# Mutations of a nanobody against a YCII-related domain

The starting design is a nanobody (VHH) modelled against a YCII-related domain-containing protein from the Terrabacteria group. All structures and effects described here are computer predictions, and real binding may differ.

Target: MAYFVLKFVPHRPDFPADLSDAESSVMNEHFAYWQKRLKDGVAVVYGPVGDPAGVWGLAVVEVGAHADALALRDGDPVVAGGLGVTEVYPMLNALVR

Starting design: EVQLVESGGGLVQAGESLRLSCAASGSNFIPLAMGWYRQPPGKQREGVAAITYFGKTYYAESVKGRFAISKANAKNTVYLQMNSLRPEDTAVYYCKVIGWSFTYWGQGTQVTVSS

This is the structural model for those sequences.
Amino acid sequence: MAYFVLKFVPHRPDFPADLSDAESSVMNEHFAYWQKRLKDGVAVVYGPVGDPAGVWGLAVVEVGAHADALALRDGDPVVAGGLGVTEVYPMLNALVR
Amino acid sequence: EVQLVESGGGLVQAGESLRLSCAASGSNFIPLAMGWYRQPPGKQREGVAAITYFGKTYYAESVKGRFAISKANAKNTVYLQMNSLRPEDTAVYYCKVIGWSFTYWGQGTQVTVSS
Repeated sequence: MAYFVLKFVPHRPDFPADLSDAESSVMNEHFAYWQKRLKDGVAVVYGPVGDPAGVWGLAVVEVGAHADALALRDGDPVVAGGLGVTEVYPMLNALVR
Repeated sequence: EVQLVESGGGLVQAGESLRLSCAASGSNFIPLAMGWYRQPPGKQREGVAAITYFGKTYYAESVKGRFAISKANAKNTVYLQMNSLRPEDTAVYYCKVIGWSFTYWGQGTQVTVSS
């Protein structure tokens, strides 16, 4: 098993404060998507990061291969819905509880 | 669940001041933005003031220089100081709290400004 960082960077710096109704619906699905991955033990931690340059979404996942992390990226409603871009990085070392 | 508790509304005379407060509570909750909207009698709800997590403020043109928004991060509480009130400020004032995945609205508090 390996650990990966998924960093969701919204297209707009004021996200999610300026969401349309359609974008809000995608965010609700995004929440449910990661809540399930937390329950299944796939996600180690999930949540927004308070970055002064703009809030972004963090997920750390435990999966078998890099391709599995990419599949998690592609399945995320915020990626499919075009709300931003998710970057995927392997963790070169991971200490977990 | 996020719960909002609004307070500070009431009846005042033109030129007087009121201070609204809105406290947000809930497990693992840090608001990304908080603010107020108002709905004057017979009109659509309109934005009044907002403050972001990092402290950037926004004001409707009609309230600039009279209203001041602030927050107490430790209490997840936002305040609206309303000075030099006018009869046209009469409205139901609604707290709005924005999280990452959900937006929450308060139940509203009445502000009435008599001449």

Numbering is sequential along each chain, without an antibody scheme. In CDR3, Trp100 lies against target Phe8, Phe15, Pro16, Met27, Pro48, Val55, Trp56 and Gly57, and hydrogen-bonds to His30 and Tyr46. Binder Ser101 and Phe102 rest on a target helix at Phe31, with Phe102 also touching Asn28. On the target's loops, binder Ile98 meets Pro16 and Ala17, Leu32 (CDR1) meets Pro16 and Val55, and Phe54 (CDR2) covers Gly50, Asp51 and Pro52.

## Ile98 to Phe, Ser101 to Thr

These mutations together appear detrimental to predicted binding. Both enlarge side chains already touching the target, at Pro16, Ala17 and Phe31. Crowding is possible, but the mutant has no reliable pose to inspect. The starting design stays.

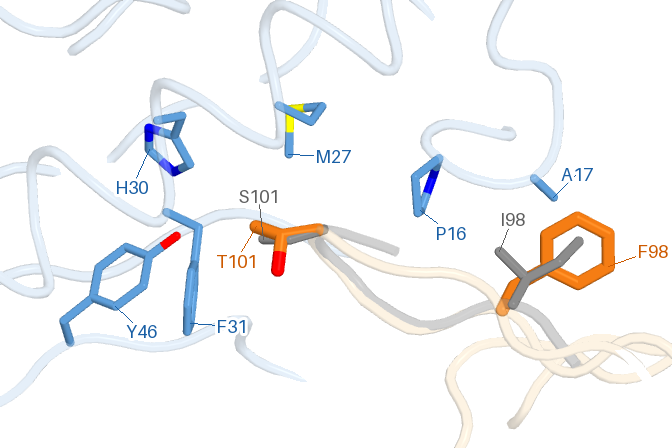
Ile98 to Phe and Ser101 to Thr near target Pro16 and Phe31, with old side chains gray, new ones orange and target residues blue. The close-ups each come from a single predicted structure, whose polar contacts are dashed; some don't hold up in repeat predictions, and the text doesn't count them.

## Tyr58 to Gly, Ser101 to Asp

This mutant's affinity is estimated to be lower than the starting design's, and its placement is uncertain. Binder Tyr58, in CDR2, only grazes target Asp14. Removing it may loosen the loop, or a charge at 101 may sit poorly against target Phe31. Neither mutation is kept.

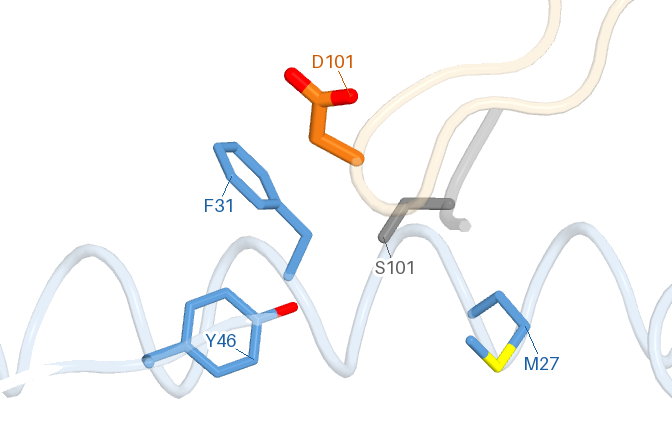
Ser101 to Asp, with target Met27, Phe31 and Tyr46.

## Ser101 to Tyr

The takeaway for Ser101 to Tyr is that predicted binding improves. Serine touches only target Phe31, whereas tyrosine also reaches His30 and Tyr46, probably because its broad ring suits this aromatic cluster. This becomes the best design so far.

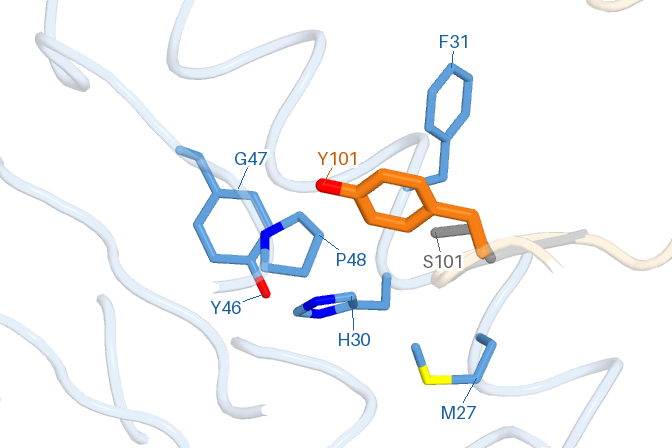
Ser101 to Tyr, with target His30, Phe31 and Tyr46.

## Ala33 to Glu, Tyr101 to Phe

Modelled binding after these mutations is far better than that of the best design so far. Binder position 33 makes no lasting contact either way, Phe101 keeps tyrosine's partners, and Trp100 loses target Pro16. Shedding a hydroxyl may make the ring easier to bury, but the contacts do not explain the gain. Both mutations carry forward.

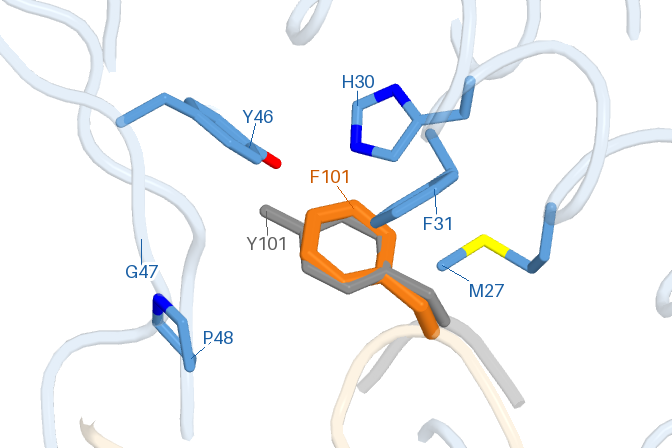
Tyr101 to Phe, with target His30, Phe31 and Tyr46.

## Tyr53 to Asn, Trp100 to Lys

This pair appears strongly detrimental to predicted binding and is discarded. No dependable pose emerges. Binder Tyr53 merely brushes target Gly50, so the likelier cause is replacing the extensively packed Trp100 with a charged chain in a largely nonpolar site.

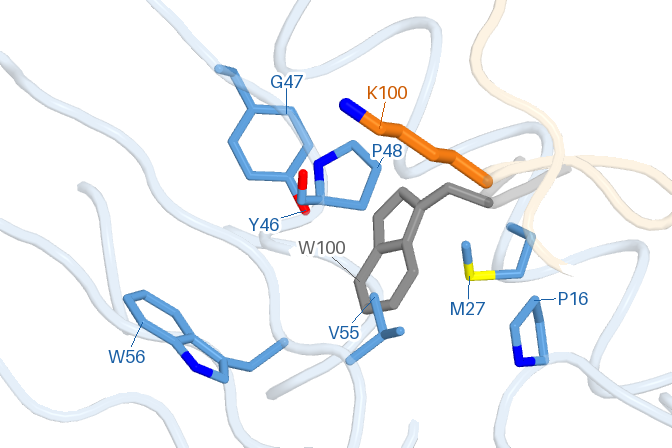
Trp100 to Lys, laid onto the earlier design's pose, with target Tyr46, Pro48 and Trp56.

## Phe54 to Trp, Phe101 to Gly, Phe102 to Pro

This mutant's estimated affinity is far below that of the best design so far, which stands. Binder Trp54 keeps phenylalanine's contacts and adds a hydrogen bond to the target's Asp51 backbone. However, Gly101 only skims the helix and loses target Tyr46, while Pro102 keeps Phe31 but loses Asn28. Losing both CDR3 rings plausibly outweighs the new bond.

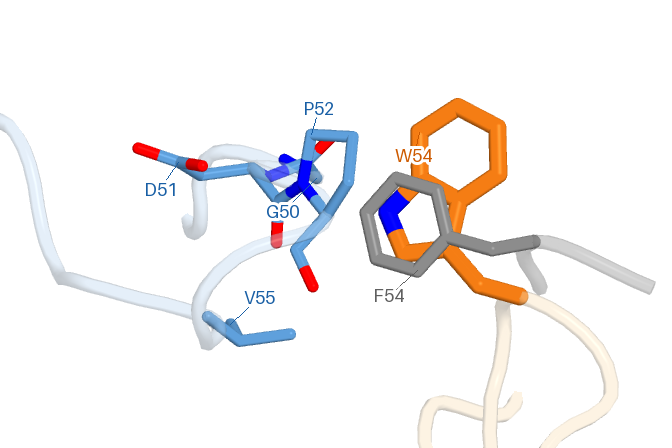
Phe54 to Trp, with target Gly50, Asp51 and Pro52.

## Leu32 to Ile, Phe101 to Ser

Here, predicted binding deteriorates sharply. Binder Ile32 meets target Pro16 and Val55 as leucine does, but Ser101 retains only Phe31. Trp100 regains Pro16 and its hydrogen bond to His30, apparently too little to offset the missing ring. The pair is dropped.

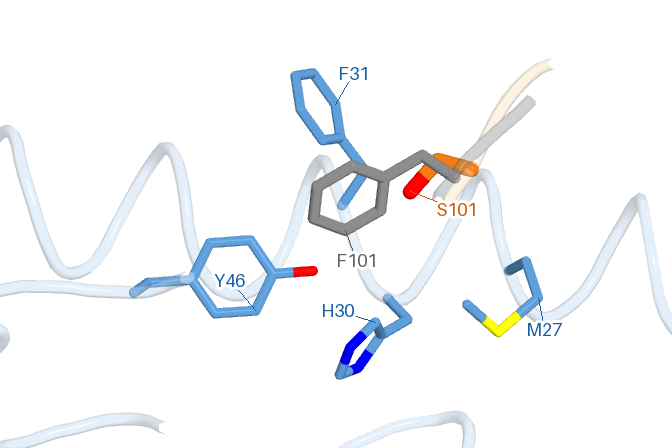
Phe101 to Ser, with target His30, Phe31 and Tyr46.

## Phe102 to Asn

Computed binding after Phe102 to Asn is much worse than that of the best design so far, with no settled pose. A small polar amide probably cannot replace the ring's packing against target Asn28 and Phe31. Phe102 stays.

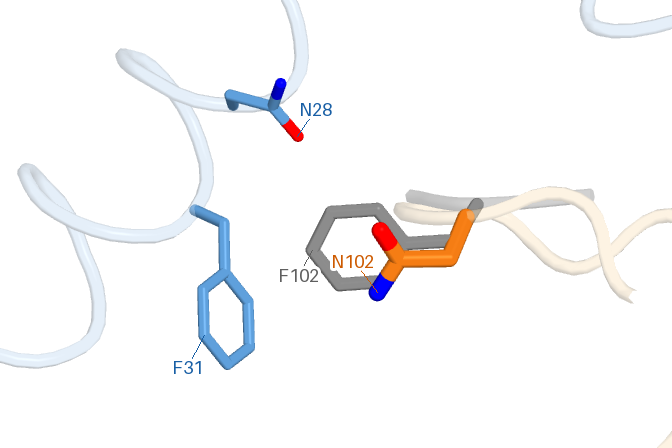
Phe102 to Asn, with target Asn28 and Phe31.

## Phe54 to Ser, Phe102 to Asp

These mutations appear highly detrimental to modelled binding and leave the nanobody's position unresolved. They remove one ring from the target's Gly50–Pro52 loop and another from its helix. Given the asparagine result, Asp102 alone might suffice for the loss. Neither is retained.

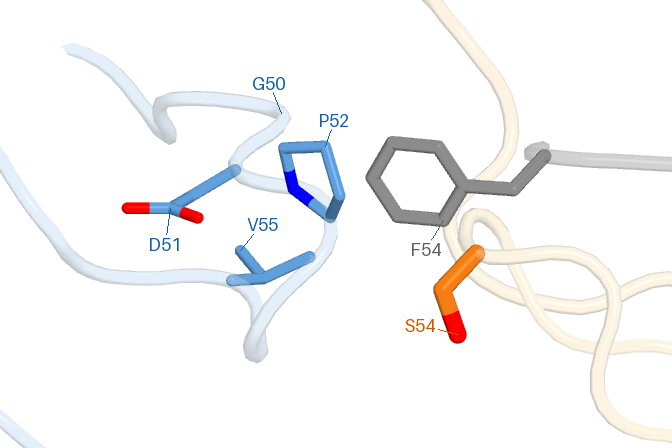
Phe54 to Ser, with target Gly50, Asp51 and Pro52.

## Leu32 to Ile, Thr103 to Tyr

This mutant's affinity is estimated to exceed that of the best design so far. In CDR3, Thr103 has no steady partner, whereas Tyr103 packs against target Pro16 and Leu19 and hydrogen-bonds to the backbone of Pro16, Asp18 and Leu19. Trp100 also recovers Pro16, while position 32 keeps its contacts. A hydroxyl-tipped ring plausibly suits this loop, although its effect is not isolated. Both mutations are adopted.

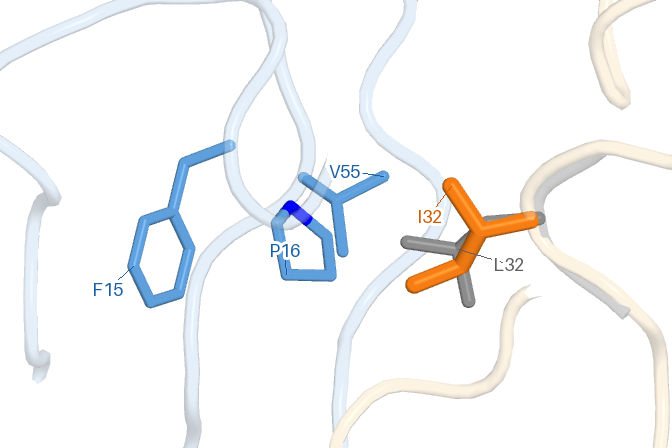
Leu32 to Ile, with target Phe15, Pro16 and Val55.

## Gly99 to Lys

For Gly99 to Lys, the prediction is that binding deteriorates greatly, with no trustworthy pose. Binder Gly99 scarcely touches target Pro16, so lost contacts explain little. Lysine's positive charge may be unfavorable here. Glycine remains.

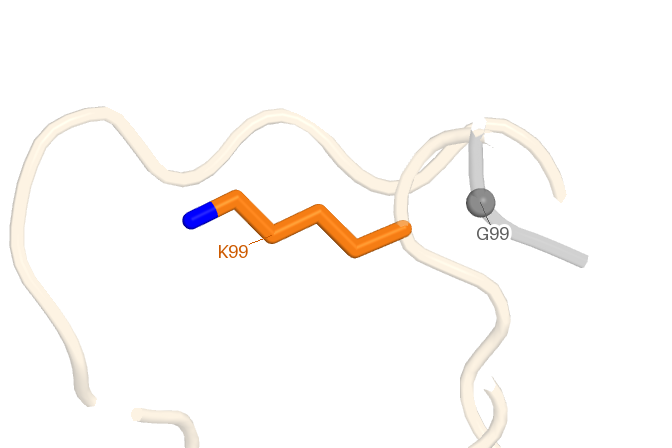
Gly99 to Lys, with no target residue close enough to be drawn.

## Phe101 to Leu

Predicted binding after Phe101 to Leu is far worse than that of the best design so far, and the docking is uncertain. Leucine is also hydrophobic, which suggests that target His30, Phe31 and Tyr46 favor a flat aromatic face specifically. Phe101 is retained.

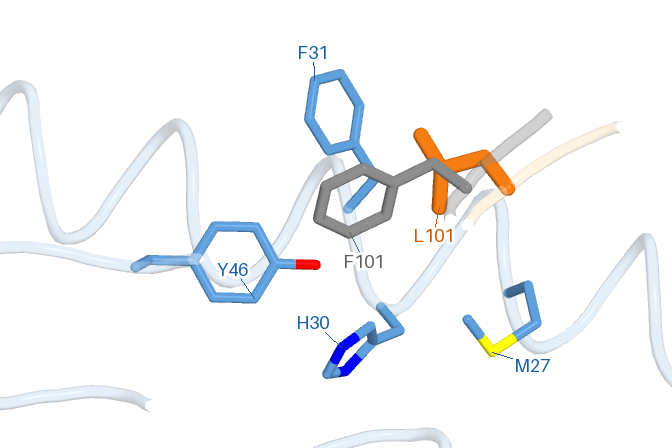
Phe101 to Leu, with target His30, Phe31 and Tyr46.

## Phe101 to Met, Phe102 to Met

The two methionines appear very detrimental to computed binding and are not kept. The mutant cannot be placed reliably. Flexible chains may be poor substitutes for the rigid rings that share target Phe31.

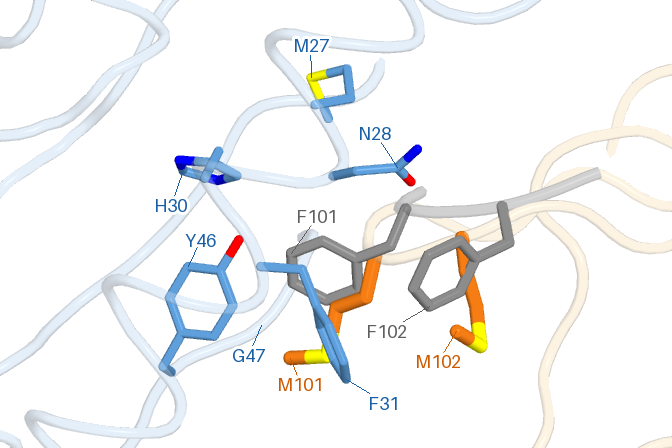
Phe101 to Met and Phe102 to Met, with target Asn28, His30, Phe31 and Tyr46.

## Phe54 to His, Ile98 to Phe

This mutant's estimated affinity falls far short of the best design so far, which is unchanged. Binder His54 keeps its loop contacts and hydrogen-bonds to the target's Asp51 backbone. Phe98 trades target Ala17 for Leu19. Binder Ile32 and Phe101 gain Pro48, but Phe101 loses His30, and Tyr103 loses its packing and hydrogen bond with Pro16. The bulkier Phe98 may be displacing Tyr103.

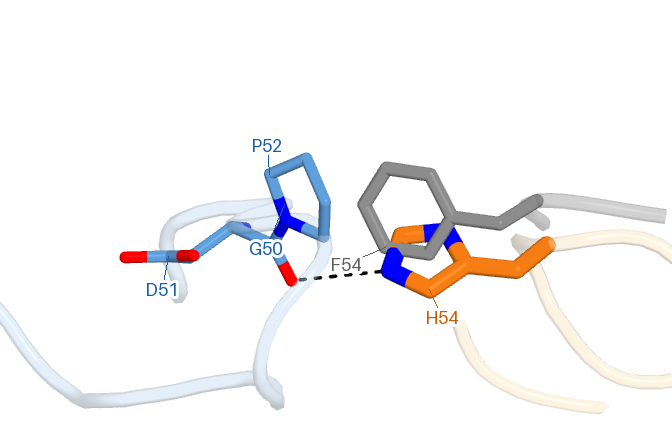
Phe54 to His, with target Gly50, Asp51 and Pro52.

## Gly55 to Asp, Phe101 to Ser

The takeaway is that modelled binding deteriorates steeply, without a credible pose. Binder Gly55, in CDR2, has no steady contact, while Ser101 again removes the ring from the target's aromatic cluster, the likelier cause. Both mutations are set aside.

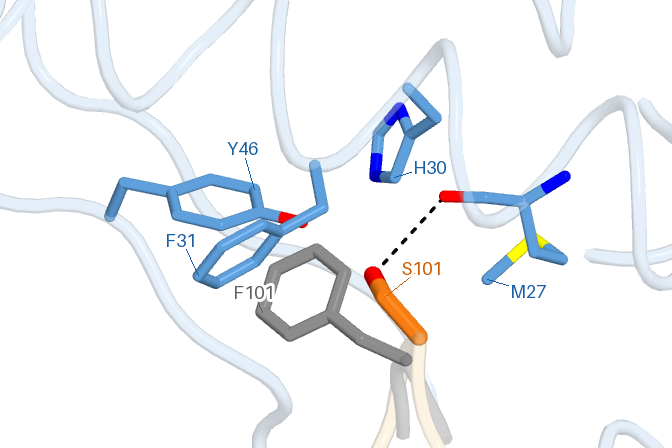
Phe101 to Ser, with target Met27, His30, Phe31 and Tyr46.

## Tyr53 to Trp, Phe54 to Ile, Gly99 to Glu

Predicted binding after these mutations is better than that of the best design so far. Binder Trp53 covers target Gly50, Asp51, Pro52 and Val55, where tyrosine only grazes Gly50, and Ile54 gives up steady contact. A larger ring thus seems to take over the loop from its neighbor. Glu99 brushes target Pro16 as glycine does, so side-chain size alone seems not to explain the lysine result. All three carry forward, their contributions unseparated.

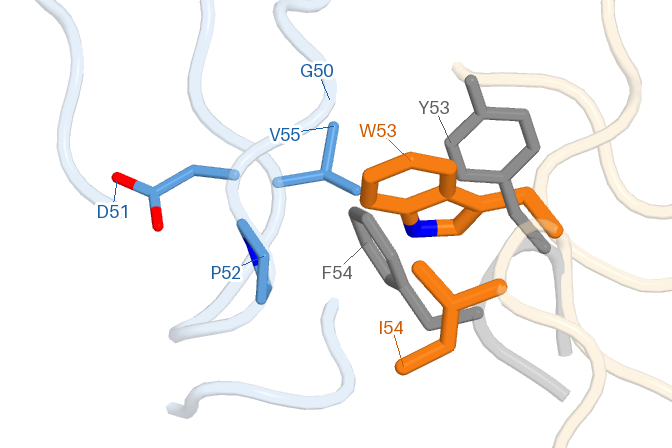
Tyr53 to Trp and Phe54 to Ile, with target Gly50, Asp51, Pro52 and Val55.

## Glu99 to Val, Trp100 to Val

This pair appears severely detrimental to predicted binding, yields no clear pose and is dropped. Binder Glu99 hardly touches the target. Val100 is probably too small for the site around target Phe8, Pro10 and Trp56, and its side chain cannot hydrogen-bond to Tyr46.

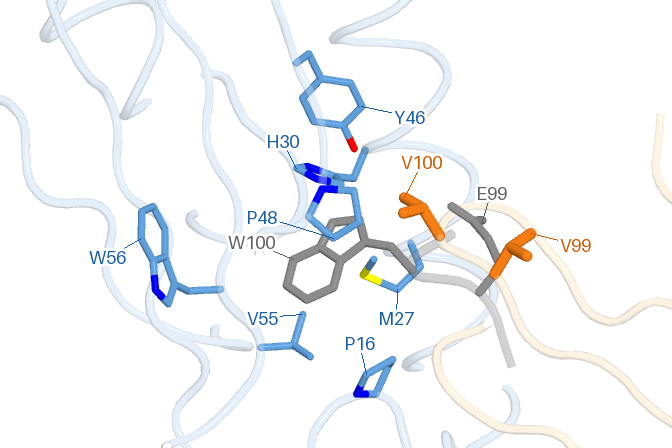
Glu99 to Val and Trp100 to Val, with target Pro16, Tyr46 and Trp56.

## Ile32 to Trp, Trp100 to Leu

This mutant's affinity is estimated to be far lower than that of the best design so far, and its pose is undetermined. Binder Leu100 lacks tryptophan's breadth and side-chain hydrogen-bond donor, while Trp32 may crowd target Pro16 and Val55. Neither is adopted.

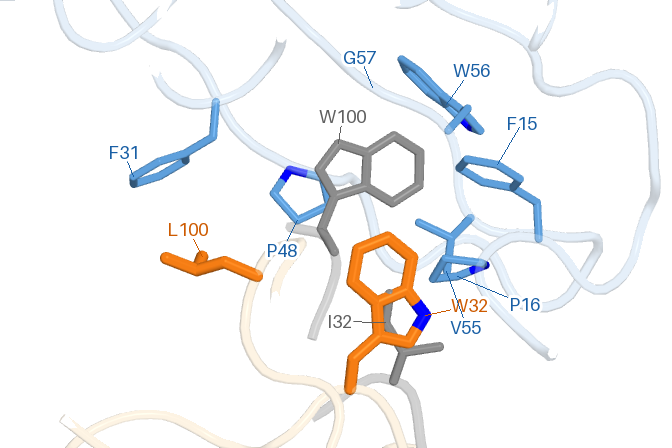
Ile32 to Trp and Trp100 to Leu, with target Pro16, Val55 and Trp56.

## The final design and the target's preferences

The best design overall carries Ile32, Glu33, Trp53, Ile54, Glu99, Phe101 and Tyr103. It is predicted to bind far better than the starting design, with a confidently modelled interface.

Final design: EVQLVESGGGLVQAGESLRLSCAASGSNFIPIEMGWYRQPPGKQREGVAAITWIGKTYYAESVKGRFAISKANAKNTVYLQMNSLRPEDTAVYYCKVIEWFFYYWGQGTQVTVSS

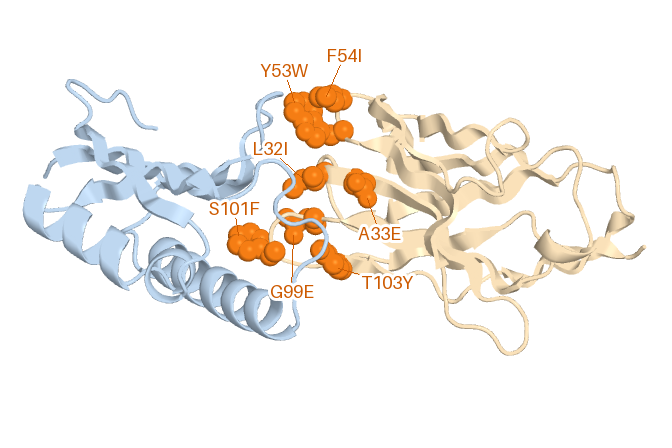
The final complex, with the target pale blue, the binder pale orange and side chains that differ from the start as orange spheres.

The predictions favor an aromatic CDR3. Binder Trp100 fills the largely nonpolar site and hydrogen-bonds to target Tyr46. Phe101 meets target His30, Phe31 and Tyr46, Phe102 also rests on Phe31, and Tyr103 hydrogen-bonds to the backbone of the Pro16–Leu19 loop. Around this core, the favored designs place isoleucine or leucine at binder position 32, isoleucine at 98, and a ring from 53 or 54 over target Gly50–Pro52.

The predictions argue against non-aromatic residues at binder positions 100 to 102, even hydrophobic ones, and against lysine at 99. Larger rings at 32 and 98 also look unfavorable, although they, like every replacement of Trp100, are tested only alongside other mutations.